A phenylalanine on one of the target's helices offered a broad nonpolar surface among charged and polar neighbours. The target was a HAD hydrolase (family IA, variant 3) from Aerococcus, possibly a single domain of it, and the binder was a 76-residue minibinder. All structures and binding outcomes here were computed predictions, not assay measurements.

Target sequence: MIQAVGWDLDDTLYDRNLPYLAVYQYMEENVVETGIDFDTFNYFYQMNSDIEFRRYTDGRASVDQYRNNRVLMTYAQFGYTIKKKDAILFNQKYEEAKEGIVLRPGAKACLDLLRDAGVQKFLLTNGPAQQAHKIDLLGLEDYFGEENTFISSQLGTAKPALEIFQKVEERLDLNPATSLYIGDNYEADMLGASNAGWQGLFLNVHHKEAADIDEQFVTCQDMEEVYDFFSQAEFN

Starting binder sequence: EFSEDDFTEEDLKKENLQKTISRLEKELKGQPAREKFLSLLRKGDREAARNYLFMNEDDFTDDELLVFAKLIRAAQ

The predicted pose of the binder on its target:
């Protein structure tokens, strides 16, 4: 029986990795068509980012130099000399892509199913107070507000610590035995929830091996499987 | 909100590093990325602190990156 469902935010309700792909695709379509596959481009982009970040943290580059040079160096490795303004554009499009996050396909249907069943819902997320901005970005205002949104910085404790789960329990008057927590982070979300006596639904978007996943957790690969689980679950 | 302007040049010197870390640990409690970074810096593991900051850059504000980079420099 499930009476309440808690949701992790980052990588659970939306995919944190889509902004890199979006910027890469934008640049291929609008600035320079290199024909390099994304995984190859991203490998060298991350390598050049590490090189330039060391310069930045050593005081040998400004943050702007770091952010522009990692782009310039990556295109140069593939034989393309782009202008500084194009590197600035890359970084601007990346910041825009972070603000253009969208729900995982099927996530809204899961939330609607819970709402229609009268199931209590809440967000529990690690991070700074700015995490609340993502509720607006994802269009989640109808499901989550101040009363049922819990952000670790505002609680002074974080997943997987027992304390944060107990604070949520107290604030919402939850019964641990009928509370389900959904997240993508095995240690922070699943082991954290289990240690608090909550049920766990593991969203295995990072492809953890089945042999390494405790059998106590419902494991789903995507939101379609989460929806199927909810369609068969007992609520109330 | 966290601001670079809240720190003096004296706060960011090597001799004051542990005091500044302790101040930040109190201010940033309940934020695992910041707590992890600060714990690495407190241990004196400058390379691990730098790598952590890089791998998790998107979890930090620009002001945090500026201050934390200066703390990494101070730990040399």
């Amino acid at each position: 029986m499930i009476q309440a469902v808690g949701w992790d935010l980052d990588d659970t309700l939306y995919d944190r990795n889509l902004p890199y792909l979006a910027v890469y695709q934008y640049m291929e379509e609008n600035v320079v068509e290199t024909g390099i596959d994304f995984d190859t481009f991203n490998y060298f982009y991350q390598m050049n980012s590490d090189i330039e970040f060391r310069r930045y943290t050593d005081g040998r580059a400004s943050v702007d130099q770091y952010r522009n040079n990692r782009v310039l160096m990556t295109y140069a490795q593939f034989g393309y000399t782009i202008k500084k303004k194009d590197a600035i554009l890359f970084n601007q499009k990346y910041e825009e892509a972070k603000e253009g996050i969208v729900l995982r396909p099927g996530a809204k249907a899961c939330l609607d199913l819970l709402r229609d069943a009268g199931v209590q819902k809440f967000l529990l997320t690690n991070g700074p107070a700015q995490q609340a901005h993502k509720i607006d970005l994802l269009g989640l205002e109808d499901y989550f507000g101040e009363e049922n949104t819990f952000i670790s910085s505002q609680l002074g404790t974080a997943k997987p610590a027992l304390e944060i789960f107990q604070k949520v329990e107290e604030r919402l008057d939850l019964n641990p035995a009928t509370s389900l927590y959904i997240g993508d982070n095995y240690e922070a979300d699943m082991l954290g929830a289990s240690n608090a006596g909550w049920q766990g639904l593991f969203l295995n978007v990072h492809h953890k091996e089945a042999a390494d996943i405790d059998e106590q957790f419902v494991t789903c690969q995507d939101m379609e499987e989460v929806y199927d689980f909810f369609s068969q679950a007992e609520f109330n | 909100e966290f601001s670079e302007d809240d720190f003096t040049e004296e706060d960011l010197k090597k001799e004051n590093l542990q005091k500044t870390i302790s101040r930040l640990e109190k201010e940033l409690k309940g934020q695992p990325a910041r707590e992890k970074f600060l714990s690495l810096l407190r241990k004196g593991d400058r390379e691990a602190a730098r790598n952590y900051l890089f791998m998790n850059e998107d979890d930090f504000t620009d002001d945090e990156l500026l201050v934390f980079a200066k703390l990494i420099r101070a730990a040399q």

In the starting model, the binder's third and fourth helices lay against the target's Phe53 and its surroundings, while binder residues 29 to 32 met a second patch near the target's Pro128 and Ser153. Every replacement was made in the binder and judged against the current lead, the best design up to that point.

The first variant carried leucine in place of Arg50 and valine in place of Leu53, both in the third helix, and predicted binding dropped sharply. Arg50 had formed a salt bridge with the target's Asp50 and lain against its Phe53, Arg54 and Thr57, while Leu53 had also touched that phenylalanine. The variant could not be placed with confidence. Lost charge and a shorter nonpolar contact may both have contributed.

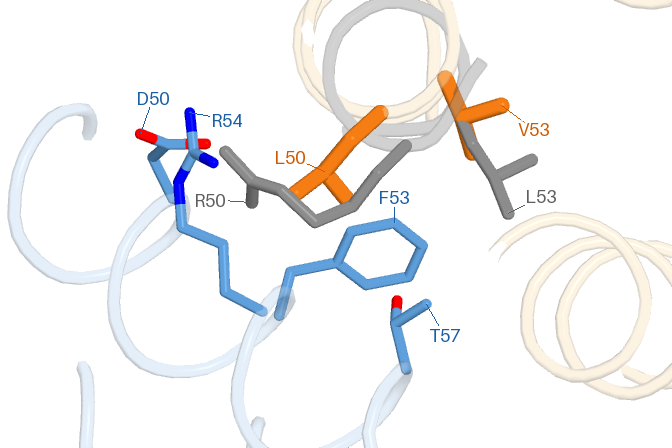
Leucine in place of Arg50 and valine in place of Leu53 near the target's Asp50, Phe53, Arg54 and Thr57, with old side chains gray, new ones orange and target residues blue. Only one of the repeated predictions is pictured each time, with dashes for its possible hydrogen bonds; the discussion ignores those that don't recur across predictions.

Methionine in place of Arg50, on its own, made for a worse predicted binder, again without a reliable pose. Methionine is long and flexible but uncharged. Both replacements at this position therefore suggested that pairing with the target's Asp50 outweighed any repulsion from its nearby Arg54.

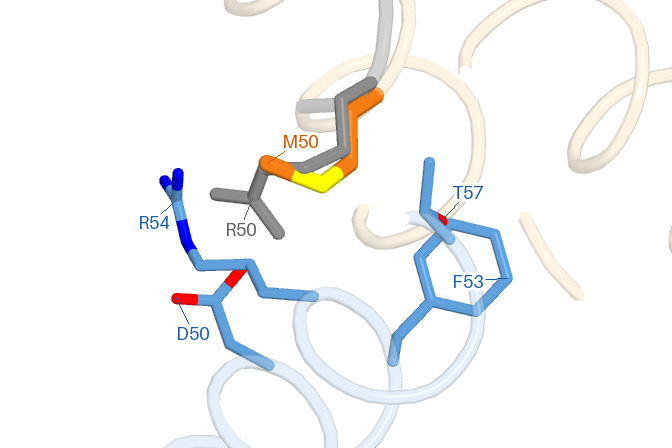
Methionine in place of Arg50, with the target's Asp50, Phe53, Arg54 and Thr57.

Threonine in place of Gln31, compared with the current lead, produced roughly equivalent modelled binding and was not kept. The smaller polar side chain touched the same target residues from its loop, Gly127, Pro128 and Ser153, although the binder's Leu66 lost contact with the target's Tyr56.

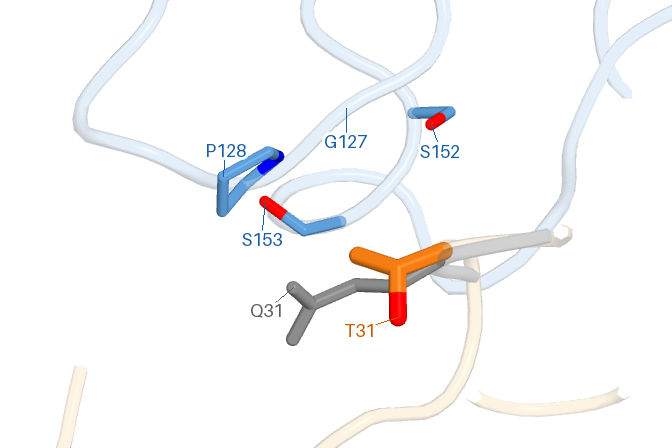
Threonine in place of Gln31, with the target's Gly127, Pro128, Ser152 and Ser153.

When lysine was put in place of Ala69, in the fourth helix, predicted binding went down. The alanine had nestled against the target's Tyr56 and Thr57, and no dependable arrangement emerged for the lysine variant. A long, charged side chain probably fitted poorly where a methyl group had sufficed.

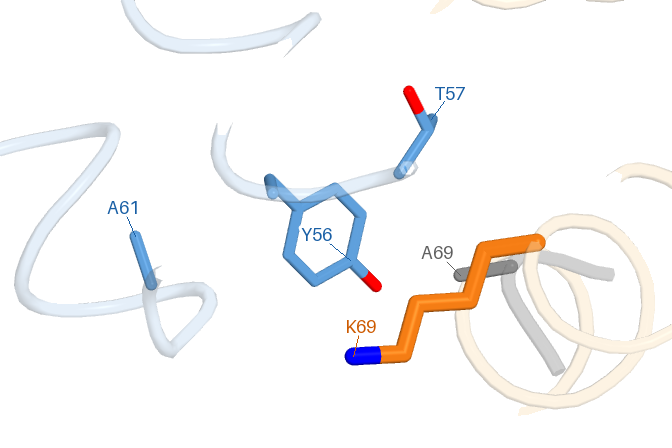
Lysine in place of Ala69, with the target's Tyr56, Thr57 and Ala61.

With tyrosine in place of Glu47, in the third helix, computed binding weakened greatly. The glutamate had formed a salt bridge with the target's Arg54, which a neutral aromatic ring cannot reproduce. The complex became too uncertain to read new contacts from, but losing that charge pair was a plausible cause.

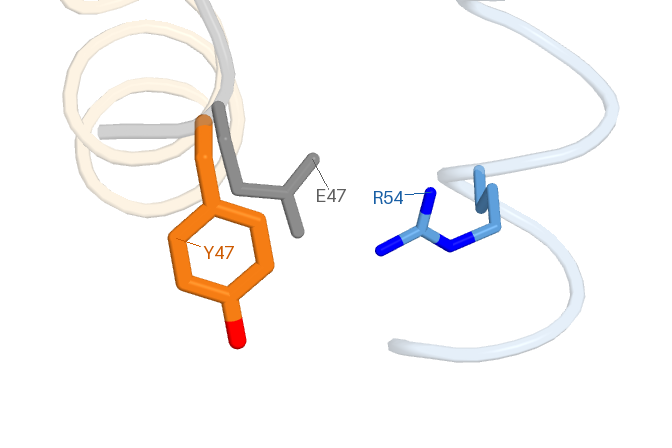
Tyrosine in place of Glu47, with the target's Arg54.

Glutamate in place of Asp62 was predicted to bind more strongly than the current lead, and this variant took over. Both acids paired with the target's Arg67 from the fourth helix, so the extra methylene may have allowed a more comfortable geometry. Nearby, the binder's Leu65 gained contact with the target's Phe53, while its Leu66 left the target's Tyr56.

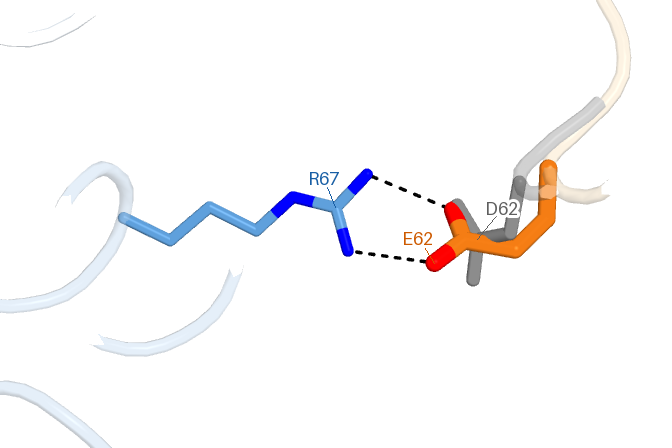
Glutamate in place of Asp62, with the target's Arg67.

Proline in place of Lys29 was tried together with phenylalanine in place of Leu65, and predicted binding rose. Both were carried forward. Loop position 29 only grazed the target's Ser153 and Gly156 before and after, and position 65, in the fourth helix, still lay against the target's Phe53 and Tyr56. The binder's Glu57 lost packing against the target's Tyr66, and its Asp58 lost a hydrogen bond to the target's Tyr20. Proline may have stiffened the loop, and the new ring may have suited its aromatic neighbours, but this variant could not separate the two.

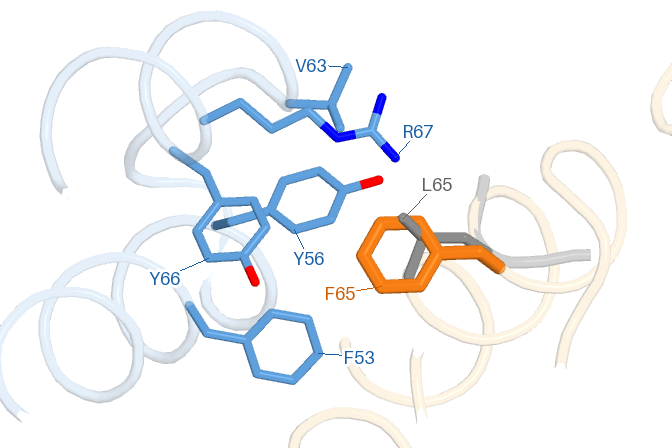
Phenylalanine in place of Leu65, with the target's Phe53, Tyr56, Val63, Tyr66 and Arg67.

Methionine in place of Gln31 made for a better binder in the model and became the current lead. In the preceding lead, the glutamine had touched the target's Pro128 and Ser153, and methionine added Gly127. The binder's Asp58 also gained a backbone hydrogen bond with the target's Arg16. Since threonine had touched the same three residues without benefit, methionine's nonpolar character was the likelier explanation.

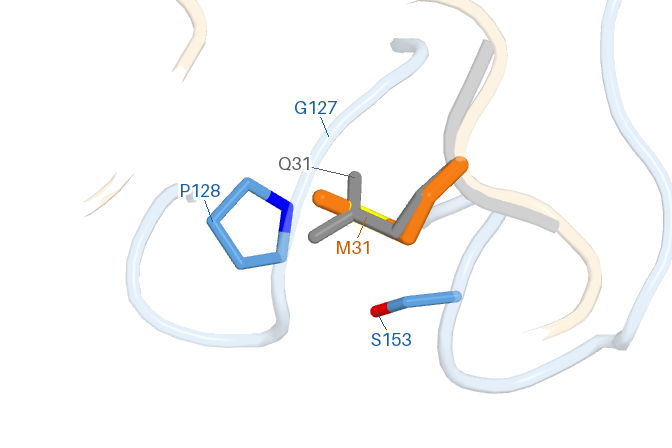
Methionine in place of Gln31, with the target's Gly127, Pro128 and Ser153.

Glutamate in place of Arg46, in the third helix, produced looser predicted binding than the current lead. The arginine had paired with the target's Asp58 and hydrogen-bonded to the backbone of its Thr57. Glutamate kept no persistent target contact, as expected for an acid facing another acid, and the backbone bond to the target's Arg16 also disappeared.

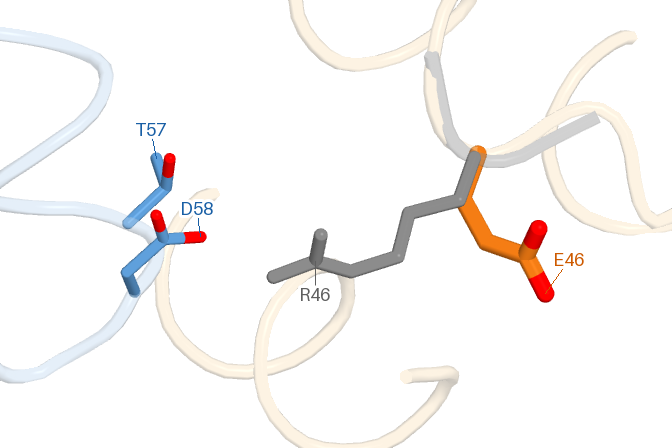
Glutamate in place of Arg46, with the target's Thr57 and Asp58.

When leucine was restored in place of Phe65, modelled binding went down. The ring had reached both Phe53 and Tyr56 of the target, whereas leucine now reached only Phe53, and the binder's Glu57 lost a salt bridge with the target's Arg67. This isolated change indicated that the aromatic ring had contributed to the earlier paired gain.

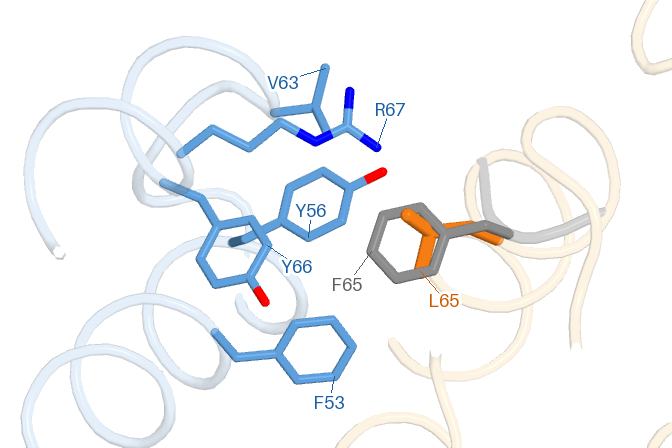
Leucine in place of Phe65, with the target's Phe53, Tyr56, Val63, Tyr66 and Arg67.

With leucine in place of Phe65 and valine in place of Ile72, predicted binding weakened. Leucine merely brushed the target's Tyr56 and Arg67, while valine, farther along the fourth helix, kept isoleucine's contact with the target's Thr57. Removal of the ring seemed enough to account for the decline.

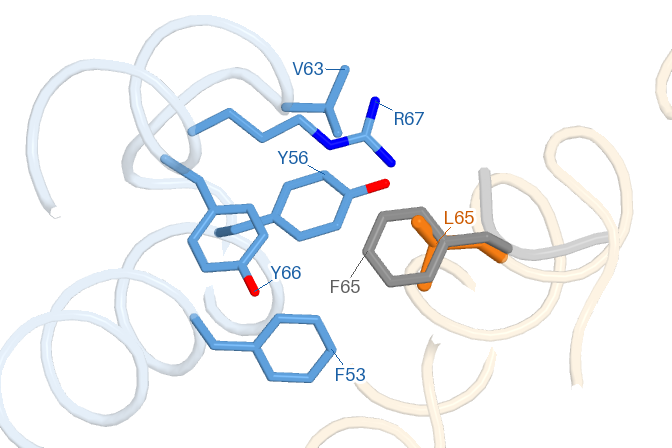
Leucine in place of Phe65 in the two-replacement variant, with the target's Phe53, Tyr56, Val63, Tyr66 and Arg67.

Valine in place of Ile72 alone was about equivalent to the current lead in computed binding and was not adopted at this point. Either branched side chain rested on the target's Thr57, which the binder's Arg73 now touched too. Isoleucine's extra carbon appeared dispensable.

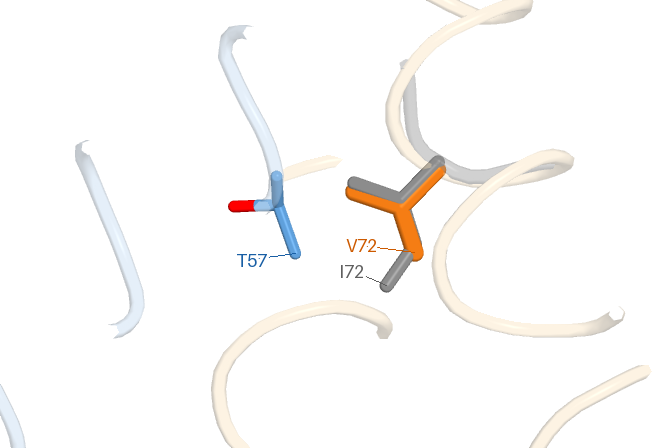
Valine in place of Ile72, with the target's Thr57.

Glycine was tried in place of Pro32, at the start of the second helix, and predicted binding held roughly steady, so the lead was unchanged. Proline had packed against the target's Asn126 and Ala158, whereas glycine only skimmed these and Ser152. The binder's Asp59 moved near the like-charged Asp10 of the target, and the backbone bond to the target's Arg16 was lost. The contacts did not explain why this cost so little.

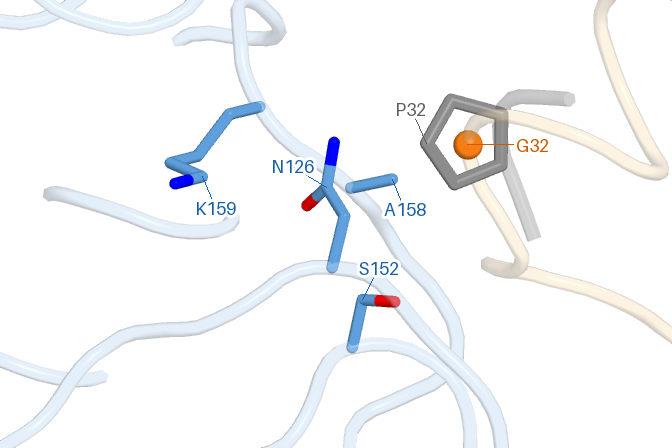
Glycine in place of Pro32, with the target's Asn126, Ser152, Ala158 and Lys159.

Alanine in place of Leu24, in the first helix, made for a far worse predicted binder. Neither residue touched the target consistently. Yet the binder's Glu57 lost its bonds to the target's Tyr66 and Arg67, and its Phe65 lost the target's Tyr56. The leucine probably supported the binder's own fold, holding the contacting helices in position.

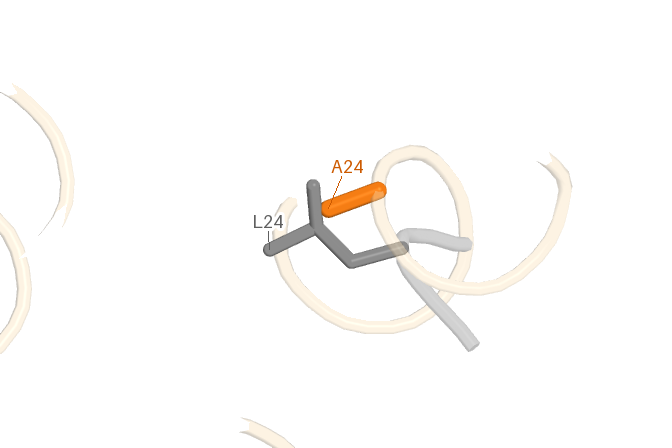
Alanine in place of Leu24, with no target residue close enough to be drawn.

Valine in place of Phe54, combined with valine in place of Ile72, produced tighter predicted binding than the current lead, and both were retained. In the third helix, Val54 kept the contacts with the target's Ser49, Asp50 and Phe53 and added Tyr66, while Val72 stayed on the target's Thr57. The binder's Arg50, Asn51 and Met55 all gained contacts with the target's Asp50, although the backbone bond to the target's Arg16 and the contact of the binder's Phe65 with the target's Tyr56 were lost. Because Val72 alone had changed little, the gain probably came from Val54, whose smaller size may have let the helix settle closer.

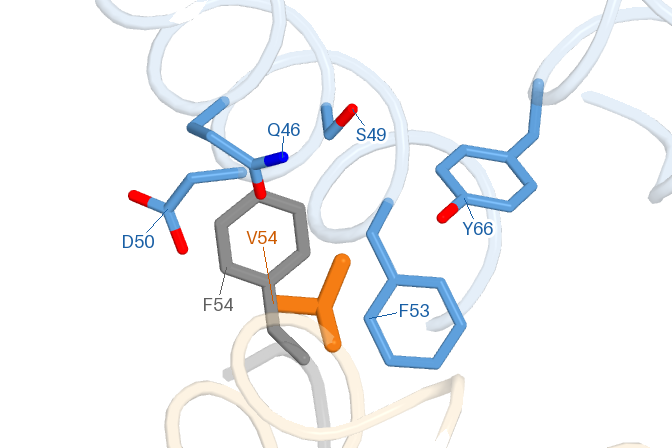
Valine in place of Phe54, with the target's Gln46, Ser49, Asp50, Phe53 and Tyr66.

When glycine was put in place of Pro32 and leucine in place of Phe65, modelled binding fell steeply. Proline had rested on the target's Asn126 and Ala158, and the ring on its Phe53 and Tyr66. The variant had no trustworthy pose. In the previous lead these replacements had separately been neutral and unfavorable, so loosening both patches at once may have compounded the loss, though the lead itself had also changed.

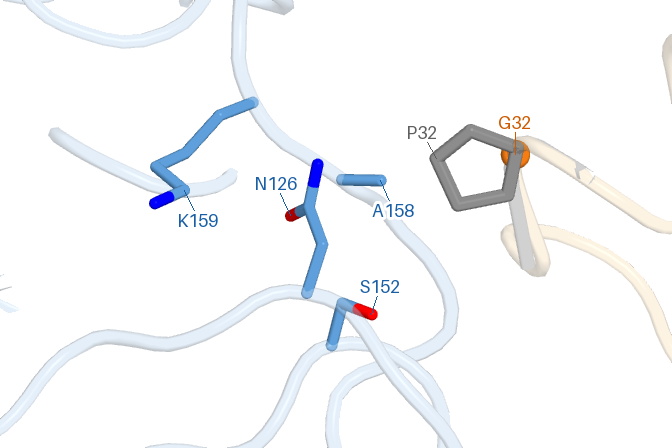
Glycine in place of Pro32, overlaid on the earlier design's pose, with the target's Asn126, Ser152, Ala158 and Lys159.

The best design overall carried Pro29, Met31, Val54, Glu62, Phe65 and Val72. It was predicted to bind far better than the starting design, with a confidently modelled interface.

Final binder sequence: EFSEDDFTEEDLKKENLQKTISRLEKELPGMPAREKFLSLLRKGDREAARNYLVMNEDDFTEDEFLVFAKLVRAAQ

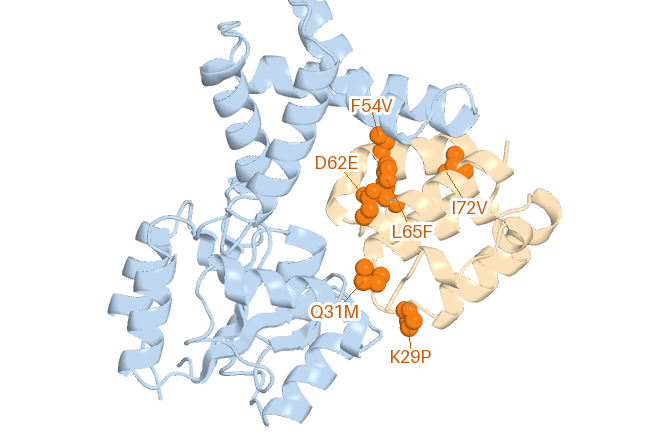
The final complex, with the target pale blue, the binder pale orange and side chains that differ from the start shown as orange spheres.

Overall, the predictions favored a binder that covered the target's Phe53 with nonpolar side chains of suitable size: an aromatic ring at binder position 65, a compact valine at 54, and a small alanine at 69 beside the target's Tyr56. Around these they favored complementary charges, with binder Arg46 and Arg50 facing the target's Asp58 and Asp50, and binder Glu47 and Glu62 facing its Arg54 and Arg67. The binder's Glu57, Asp58 and Asp59 made further polar contacts but were never varied. At the second patch, methionine was preferred at binder position 31, next to backbone hydrogen bonds from the binder's Gly30, while position 72 accepted either isoleucine or valine. The predictions disfavored neutralizing or reversing the paired charges, placing lysine at 69, giving up the ring at 65, and shrinking Leu24, which mattered despite lying outside the interface.